Researcher: The binder covers a mostly β-strand surface of a DUF538 domain-containing protein from Pinidae, where hydrophobic side chains and a glycine-rich loop lie among charged residues.

The target sequence is MALEIKQENNATLVQGEGALDKAIEVIESFGLPGGLLPLQDVYEAGIVEETGEVWIKMKGEVKHYFKKADKNCIYQPLISCKMEKKKMKDIKGVKAKDMLIWVPVNEIVVDDKEPPKVHFKSIGGLSRTFPVEYYARGE

The starting design, an 81-residue helical minibinder, is SKNNFSEEEYEKIKEEVKKYAKKEGLSEEGPGFRFLILIFEAGEGDMSWEEFKKRYKEIVKDPSEERLEALREIYEQVKNQ

In silico complex, binder last:
């Protein structure tokens, strides 16, 4: 049995100290705000450039409160998604608290409106919309 | 023992969901609003997983197996107070 998961051909992988910066750089390179995932203790991040598939590994679960959005989110140790221009889809490992329960966030999209808005889409047709600035780095 | 709600109780649930929807920018005429009501109903009553799943399918057509797995996790949260 192959003991090392072969990174899909054309994958870029960063392990250790540079992994956090790589993850944020990838998110921003697709036109999304860098604070969308308030990552902590990231020890691995990777992307398959051809497909846009991304994964991010943290040492533990992270709970974060986005003050401007007044939203609590939880990030699992493994986050994965598929990146497209201004879009993060097929998200796994991200949940937002809605009415006392944690609801999976499936897709995040930045629109072209003035000013631009970010849309968080969840199971059941739930959608949340906020100014993109609410999710800038350091927020 | 709380499988059904009086009209008064149901209207109270709808009003709370309306306040939340307005605060969060959710359309009261979209599937998300109906899903939030379903979540409240399941938490207040004795709704089974099969009933919850059936009600969800009235809101979202032809959910994938992956979506149903996520839905099950939501149901478990609602029932595991």

Modeller: All the structures and effects here are computed, and real binding may differ.

Researcher: Quick sanity check on E66L with V78S, both in binder helix 4: gain, loss, or wash?

Modeller: A large predicted loss. E66 forms a salt bridge with target K92, and V78 rests against target I101. Leucine cannot pair with lysine, and serine offers little hydrophobic surface. The candidate has no reliable placement on the target, and either substitution could be responsible.

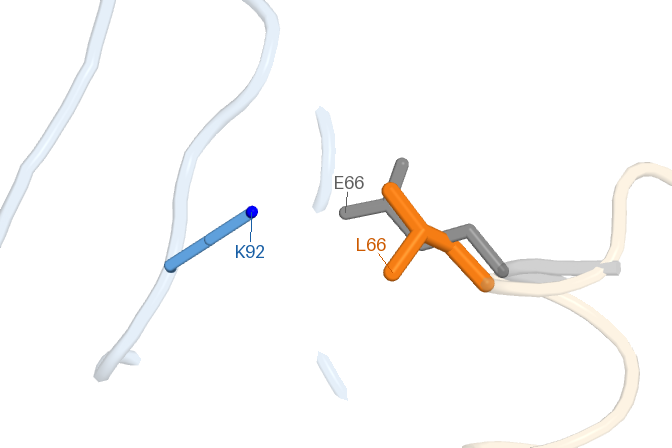
E66L near target K92, overlaid on the earlier pose, with the old side chain gray, the new one orange and target residues blue. These views use one predicted model apiece and draw its polar contacts as dashes; only those that persist from model to model count as bonds in the text.

Researcher: Do E24K, R67Q and Q77K leave binding unchanged?

Modeller: No, predicted binding drops sharply, and the docking becomes uncertain. E24, in helix 1, pairs with target K71 and R128, so a lysine there plausibly meets repulsion. In helix 4, Q77 lies against target I101 and W102 and hydrogen-bonds to the W102 backbone, while R67 only grazes the target.

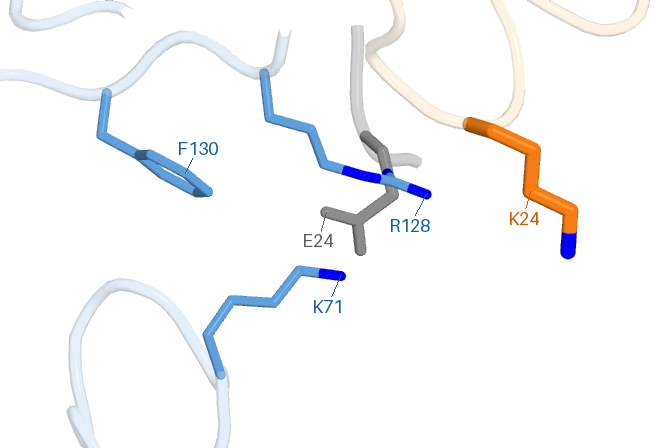
E24K with target K71, R128 and F130.

Researcher: How does I59M with E66N compare with the working design?

Modeller: It probably underperforms, with no dependable binding mode. I59, in helix 3, just brushes target G124. Neutral asparagine cannot keep the salt bridge to target K92, which may be the greater cost.

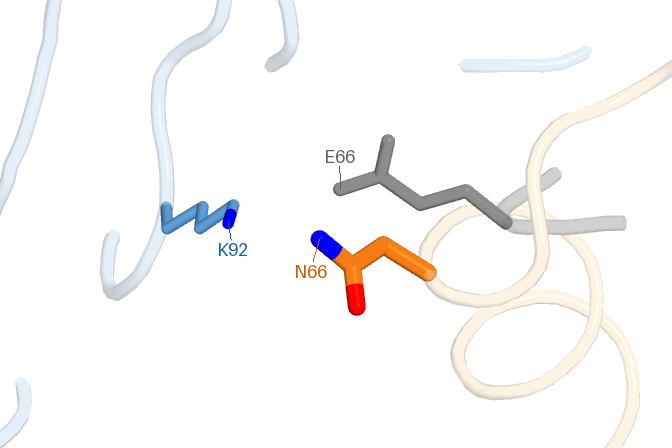
E66N near target K92.

Researcher: F35Y with I74V: gain, loss, or wash?

Modeller: A predicted loss, with the binder's position unresolved. F35, in helix 2, sits against target I123, G124 and L126; I74, in helix 4, meets target P104 and I123. The pair adds a hydroxyl and removes a methyl group at a largely hydrophobic patch.

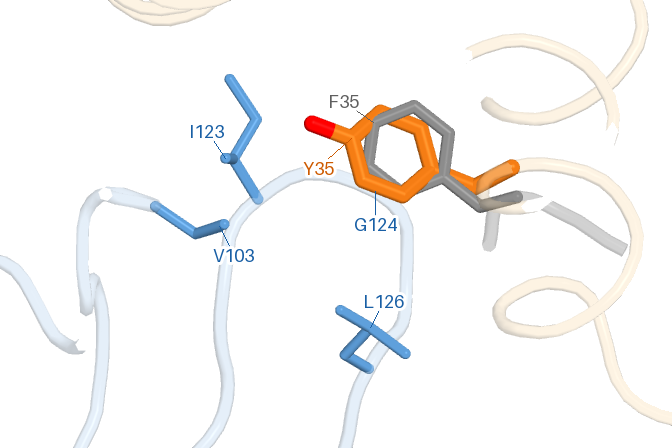
F35Y with target V103, I123, G124 and L126.

Researcher: Does E44K, in helix 2, leave binding unchanged?

Modeller: No, predicted binding goes up, and this becomes the working design. Neither side chain touches the target consistently. Elsewhere, binder Y56 gains a hydrogen bond to the target's I123 backbone and binder I39 reaches target M99, while other contacts fade. The contacts give no clear explanation.

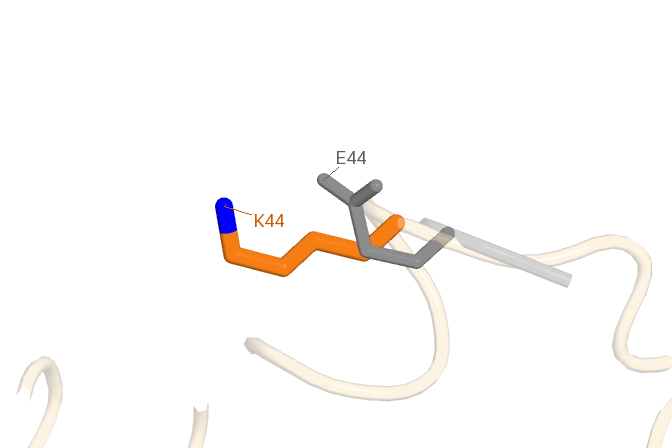
E44K, with the old binder overlaid on the new pose and no target residue close enough to draw.

Researcher: How does F35Y fare on its own?

Modeller: It probably falls far below the working design, and no convincing complex emerges. Only a hydroxyl is added to the ring lying against target G124 and L126, so I infer that this spot lacks room or a hydrogen-bond partner for it.

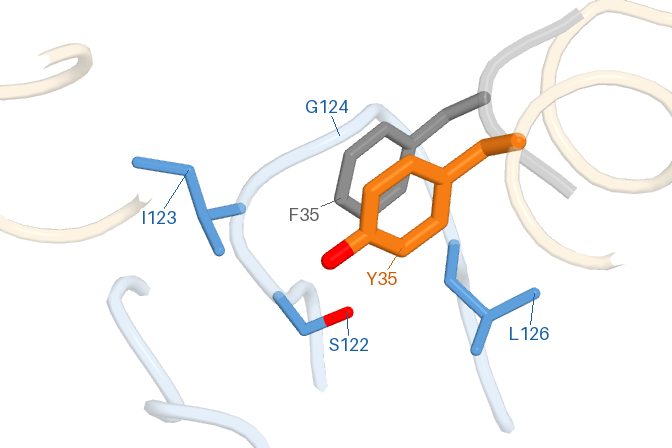
F35Y with target S122, I123, G124 and L126.

Researcher: Y56H, E66W and Q77Y together: gain, loss, or wash?

Modeller: A heavy predicted loss, without a trustworthy pose. Three polar links to the target are disturbed at once: Y56, in helix 3, to the I123 backbone, E66 to K92, and Q77 to the W102 backbone. The new rings differ in reach and may be unable to replace them.

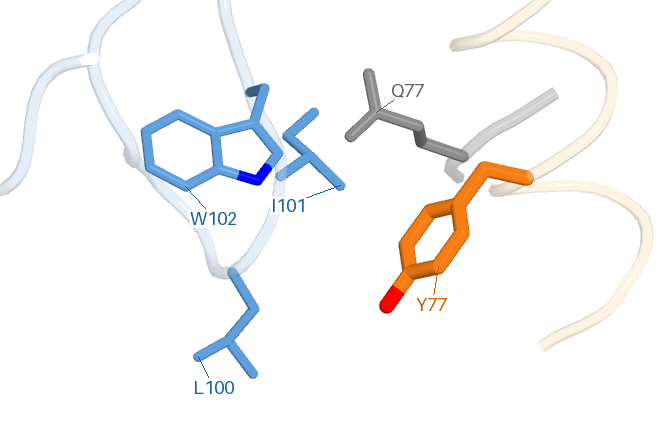
Q77Y overlaid on the earlier pose, with target L100, I101 and W102.

Researcher: Is binding unchanged by Y20L with F35L?

Modeller: No, it is expected to fall steeply, and the placement is uncertain. Y20, in helix 1, hydrogen-bonds to target D98 and R128 while leaning on M99. Leucine cannot make those side-chain bonds, and at binder position 35 it may cover target G124 and L126 less well than a flat ring.

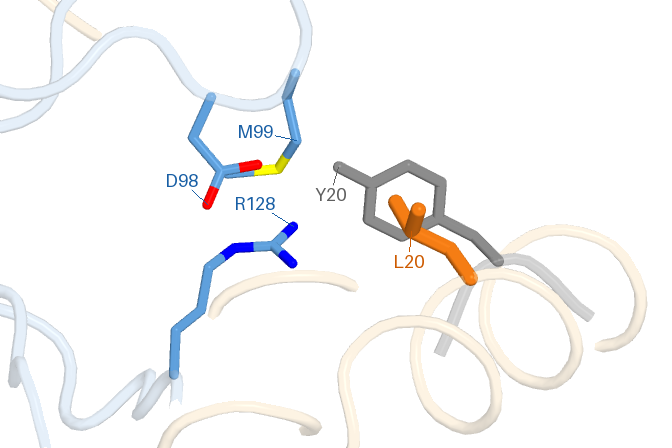
Y20L overlaid on the earlier pose, with target D98, M99 and R128.

Researcher: How do Y20F, E24V and F40I compare with the working design?

Modeller: They probably do much worse. F20 and V24 both touch target R128, but the tyrosine's hydrogen bonds and the glutamate's salt bridge are gone. I40, in helix 2, loses F40's faint contact with target M99. Nonpolar contact seems a poor trade at this charged edge.

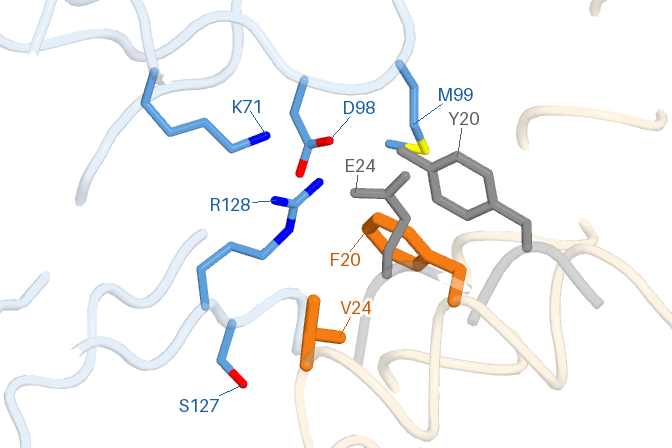
Y20F and E24V with target K71, D98, M99 and R128.

Researcher: Y20D, E24D and I74V: gain, loss, or wash?

Modeller: A large modelled loss. D20 gains a salt bridge to target R128 but gives up D98 and M99, and the shorter D24 loses its own bridge to R128. V74 keeps target P104 but lets go of I123. Reach appears to matter as well as charge.

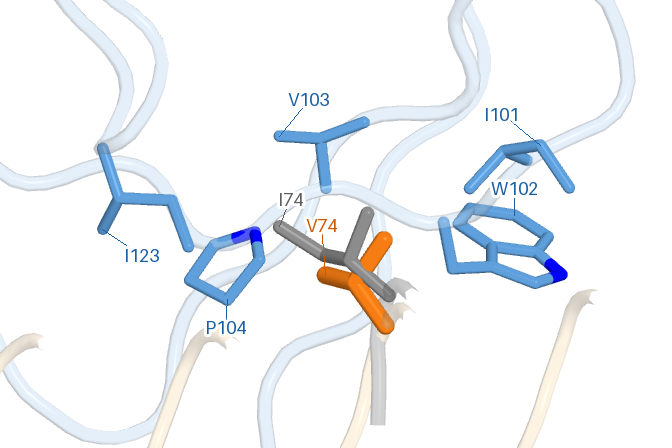
I74V with target I101, V103, P104 and I123.

Researcher: Do Y20F, F35V and Y56L leave binding unchanged?

Modeller: No, computed binding goes far down, and the binder shifts. V35 and L56 make no lasting contact with the target loop their predecessors held. F20 moves from target D98, M99 and R128 to L126, and binder E24 loses its salt bridge. New contacts with target M99 and L100 apparently cannot compensate.

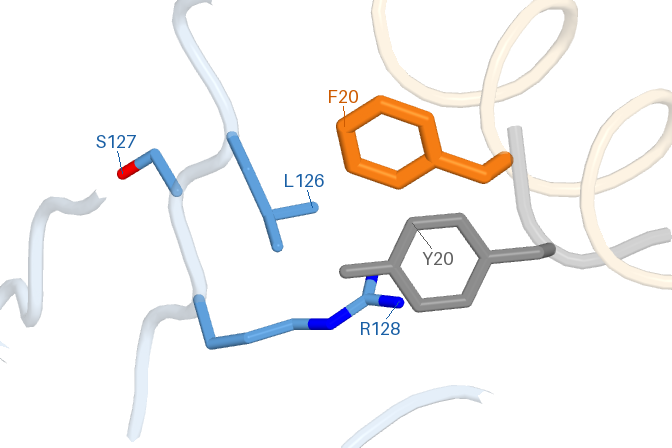
Y20F with target L126, S127 and R128, the old binder overlaid on the new pose.

Researcher: How would you rate F40M, A70Q and V78A?

Modeller: The candidate probably outperforms the working design, and replaces it. Flexible M40 settles against target M99, which F40 only skimmed. Q70, in helix 4, reaches target P104 and I123 more fully than alanine. A78, like V78, hardly meets target I101. Better filling of gaps may explain the gain, though no substitution is isolated.

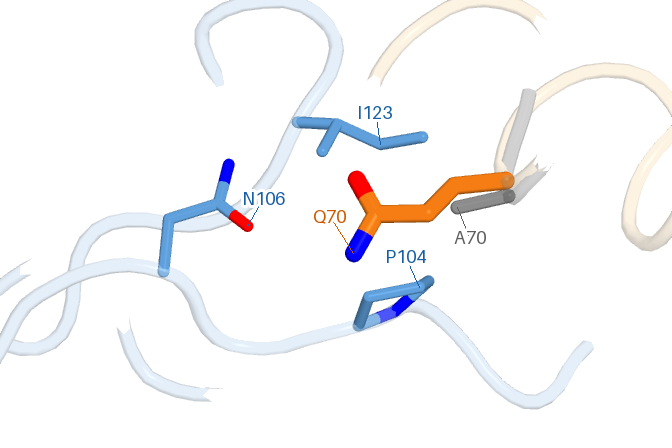
A70Q with target P104, N106 and I123.

Researcher: Y20H with A78Y: gain, loss, or wash?

Modeller: A large predicted loss. H20 still hydrogen-bonds to target D98, with R128 replacing K71 as its other partner, and Y78 gains contact with target I101. However, binder K23 loses its salt bridge to target D70, and binder Q70 and I74 lose target I123 and I101, respectively. The new rings may unsettle their neighbours.

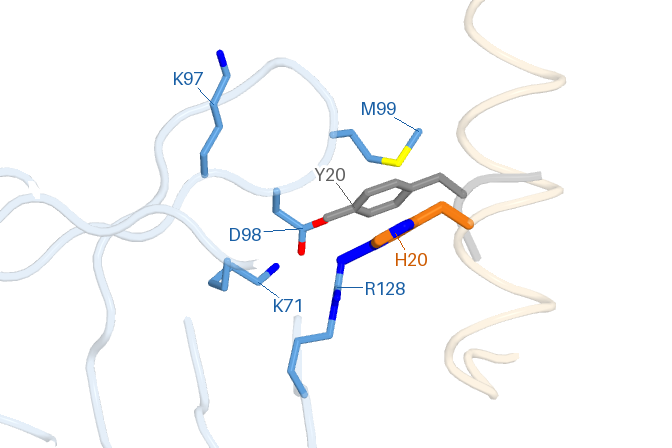
Y20H with target K71, D98, M99 and R128.

Researcher: Do N3S and Q70E leave binding unchanged?

Modeller: Yes, essentially unchanged in the prediction, so the working design stays. Binder position 3, in the opening loop, is off the interface either way. E70 keeps target P104 but loses I123, a difference that seems tolerated.

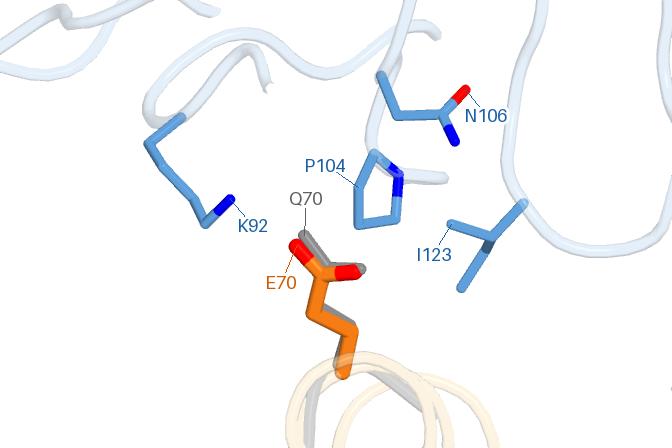
Q70E with target K92, P104, N106 and I123.

Researcher: How does P31A, in helix 2, compare?

Modeller: It probably matches the working design and is not kept. Proline rests on target G125, whereas alanine only brushes G124 and G125, suggesting that this contact contributes little.

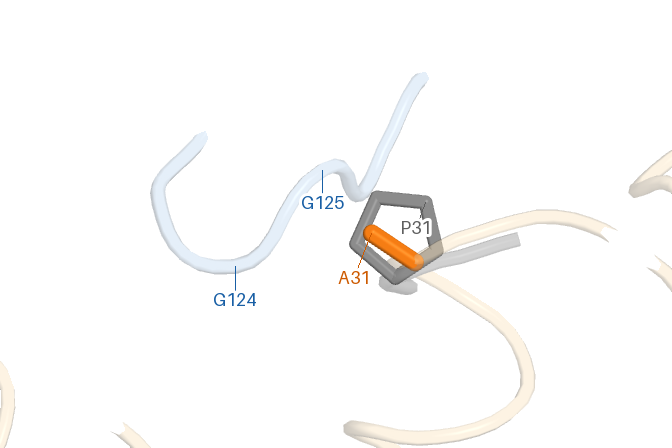
P31A with target G124 and G125.

Researcher: F5L with R67E: gain, loss, or wash?

Modeller: A predicted gain, and both are carried forward. Binder position 5, in the opening loop, makes no persistent target contact, and E67 lies against target I123 just as R67 did. The added negative charge might suit this lysine-rich surface, but the contacts leave the gain unexplained.

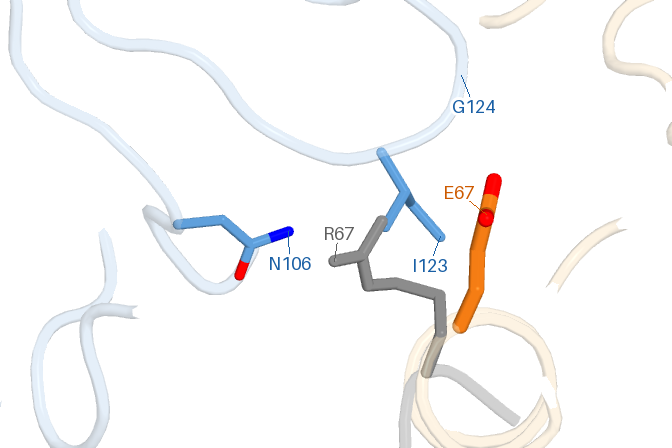
R67E with target N106, I123 and G124.

Researcher: Do L26I and G43I leave binding unchanged?

Modeller: No, predicted binding rises, and both are kept. In the loop after helix 1, I26 fits against target L126 and R128, where leucine made only glancing contacts. In helix 2, I43 reaches target L100 and I101, which glycine left untouched. Both plausibly bury more hydrophobic surface.

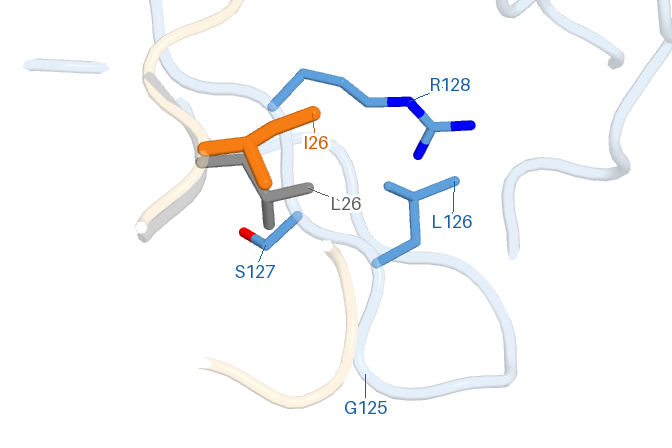
L26I with target G125, L126, S127 and R128.

Researcher: Which design is best overall?

Modeller: That last candidate, which carries F5L, L26I, F40M, G43I, E44K, R67E, A70Q and V78A. It is predicted to bind far better than the start, with a confidently modelled interface.

Its sequence is SKNNLSEEEYEKIKEEVKKYAKKEGISEEGPGFRFLILIMEAIKGDMSWEEFKKRYKEIVKDPSEEELEQLREIYEQAKNQ

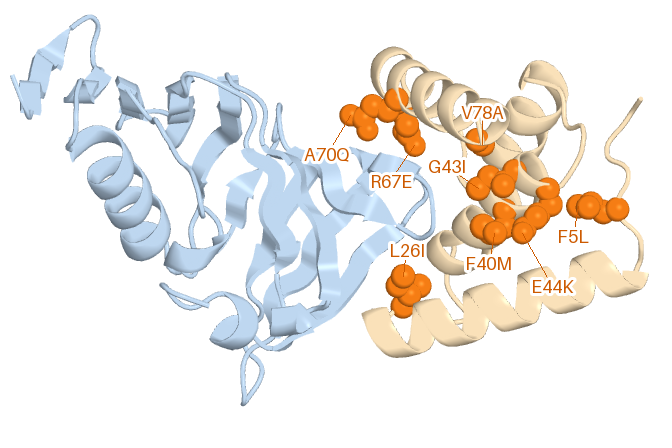
The final complex, with the target pale blue, the binder pale orange and side chains that differ from the start as orange spheres.

Researcher: What does this target want from a binder?

Modeller: The predictions favor hydrophobic cover on two patches. Binder M40 and I43 meet target M99, L100 and I101, while binder I26, F35, Y56 and I74 surround the target stretch from I123 to L126. Position 35 favors phenylalanine over tyrosine, and position 70 seems to suit a long polar side chain.

Around those patches, they favor polar groups with enough reach: binder Y20 for target K71 and D98, K23 for target D70, E24 for target K71 and R128, E66 for target K92, and Y56 and Q77 for exposed target backbone.

They argue against shrinking the aromatics at binder positions 20, 35 and 56, or removing the acids at 24 and 66. Those changes all come in combinations, so the individual costs remain uncertain.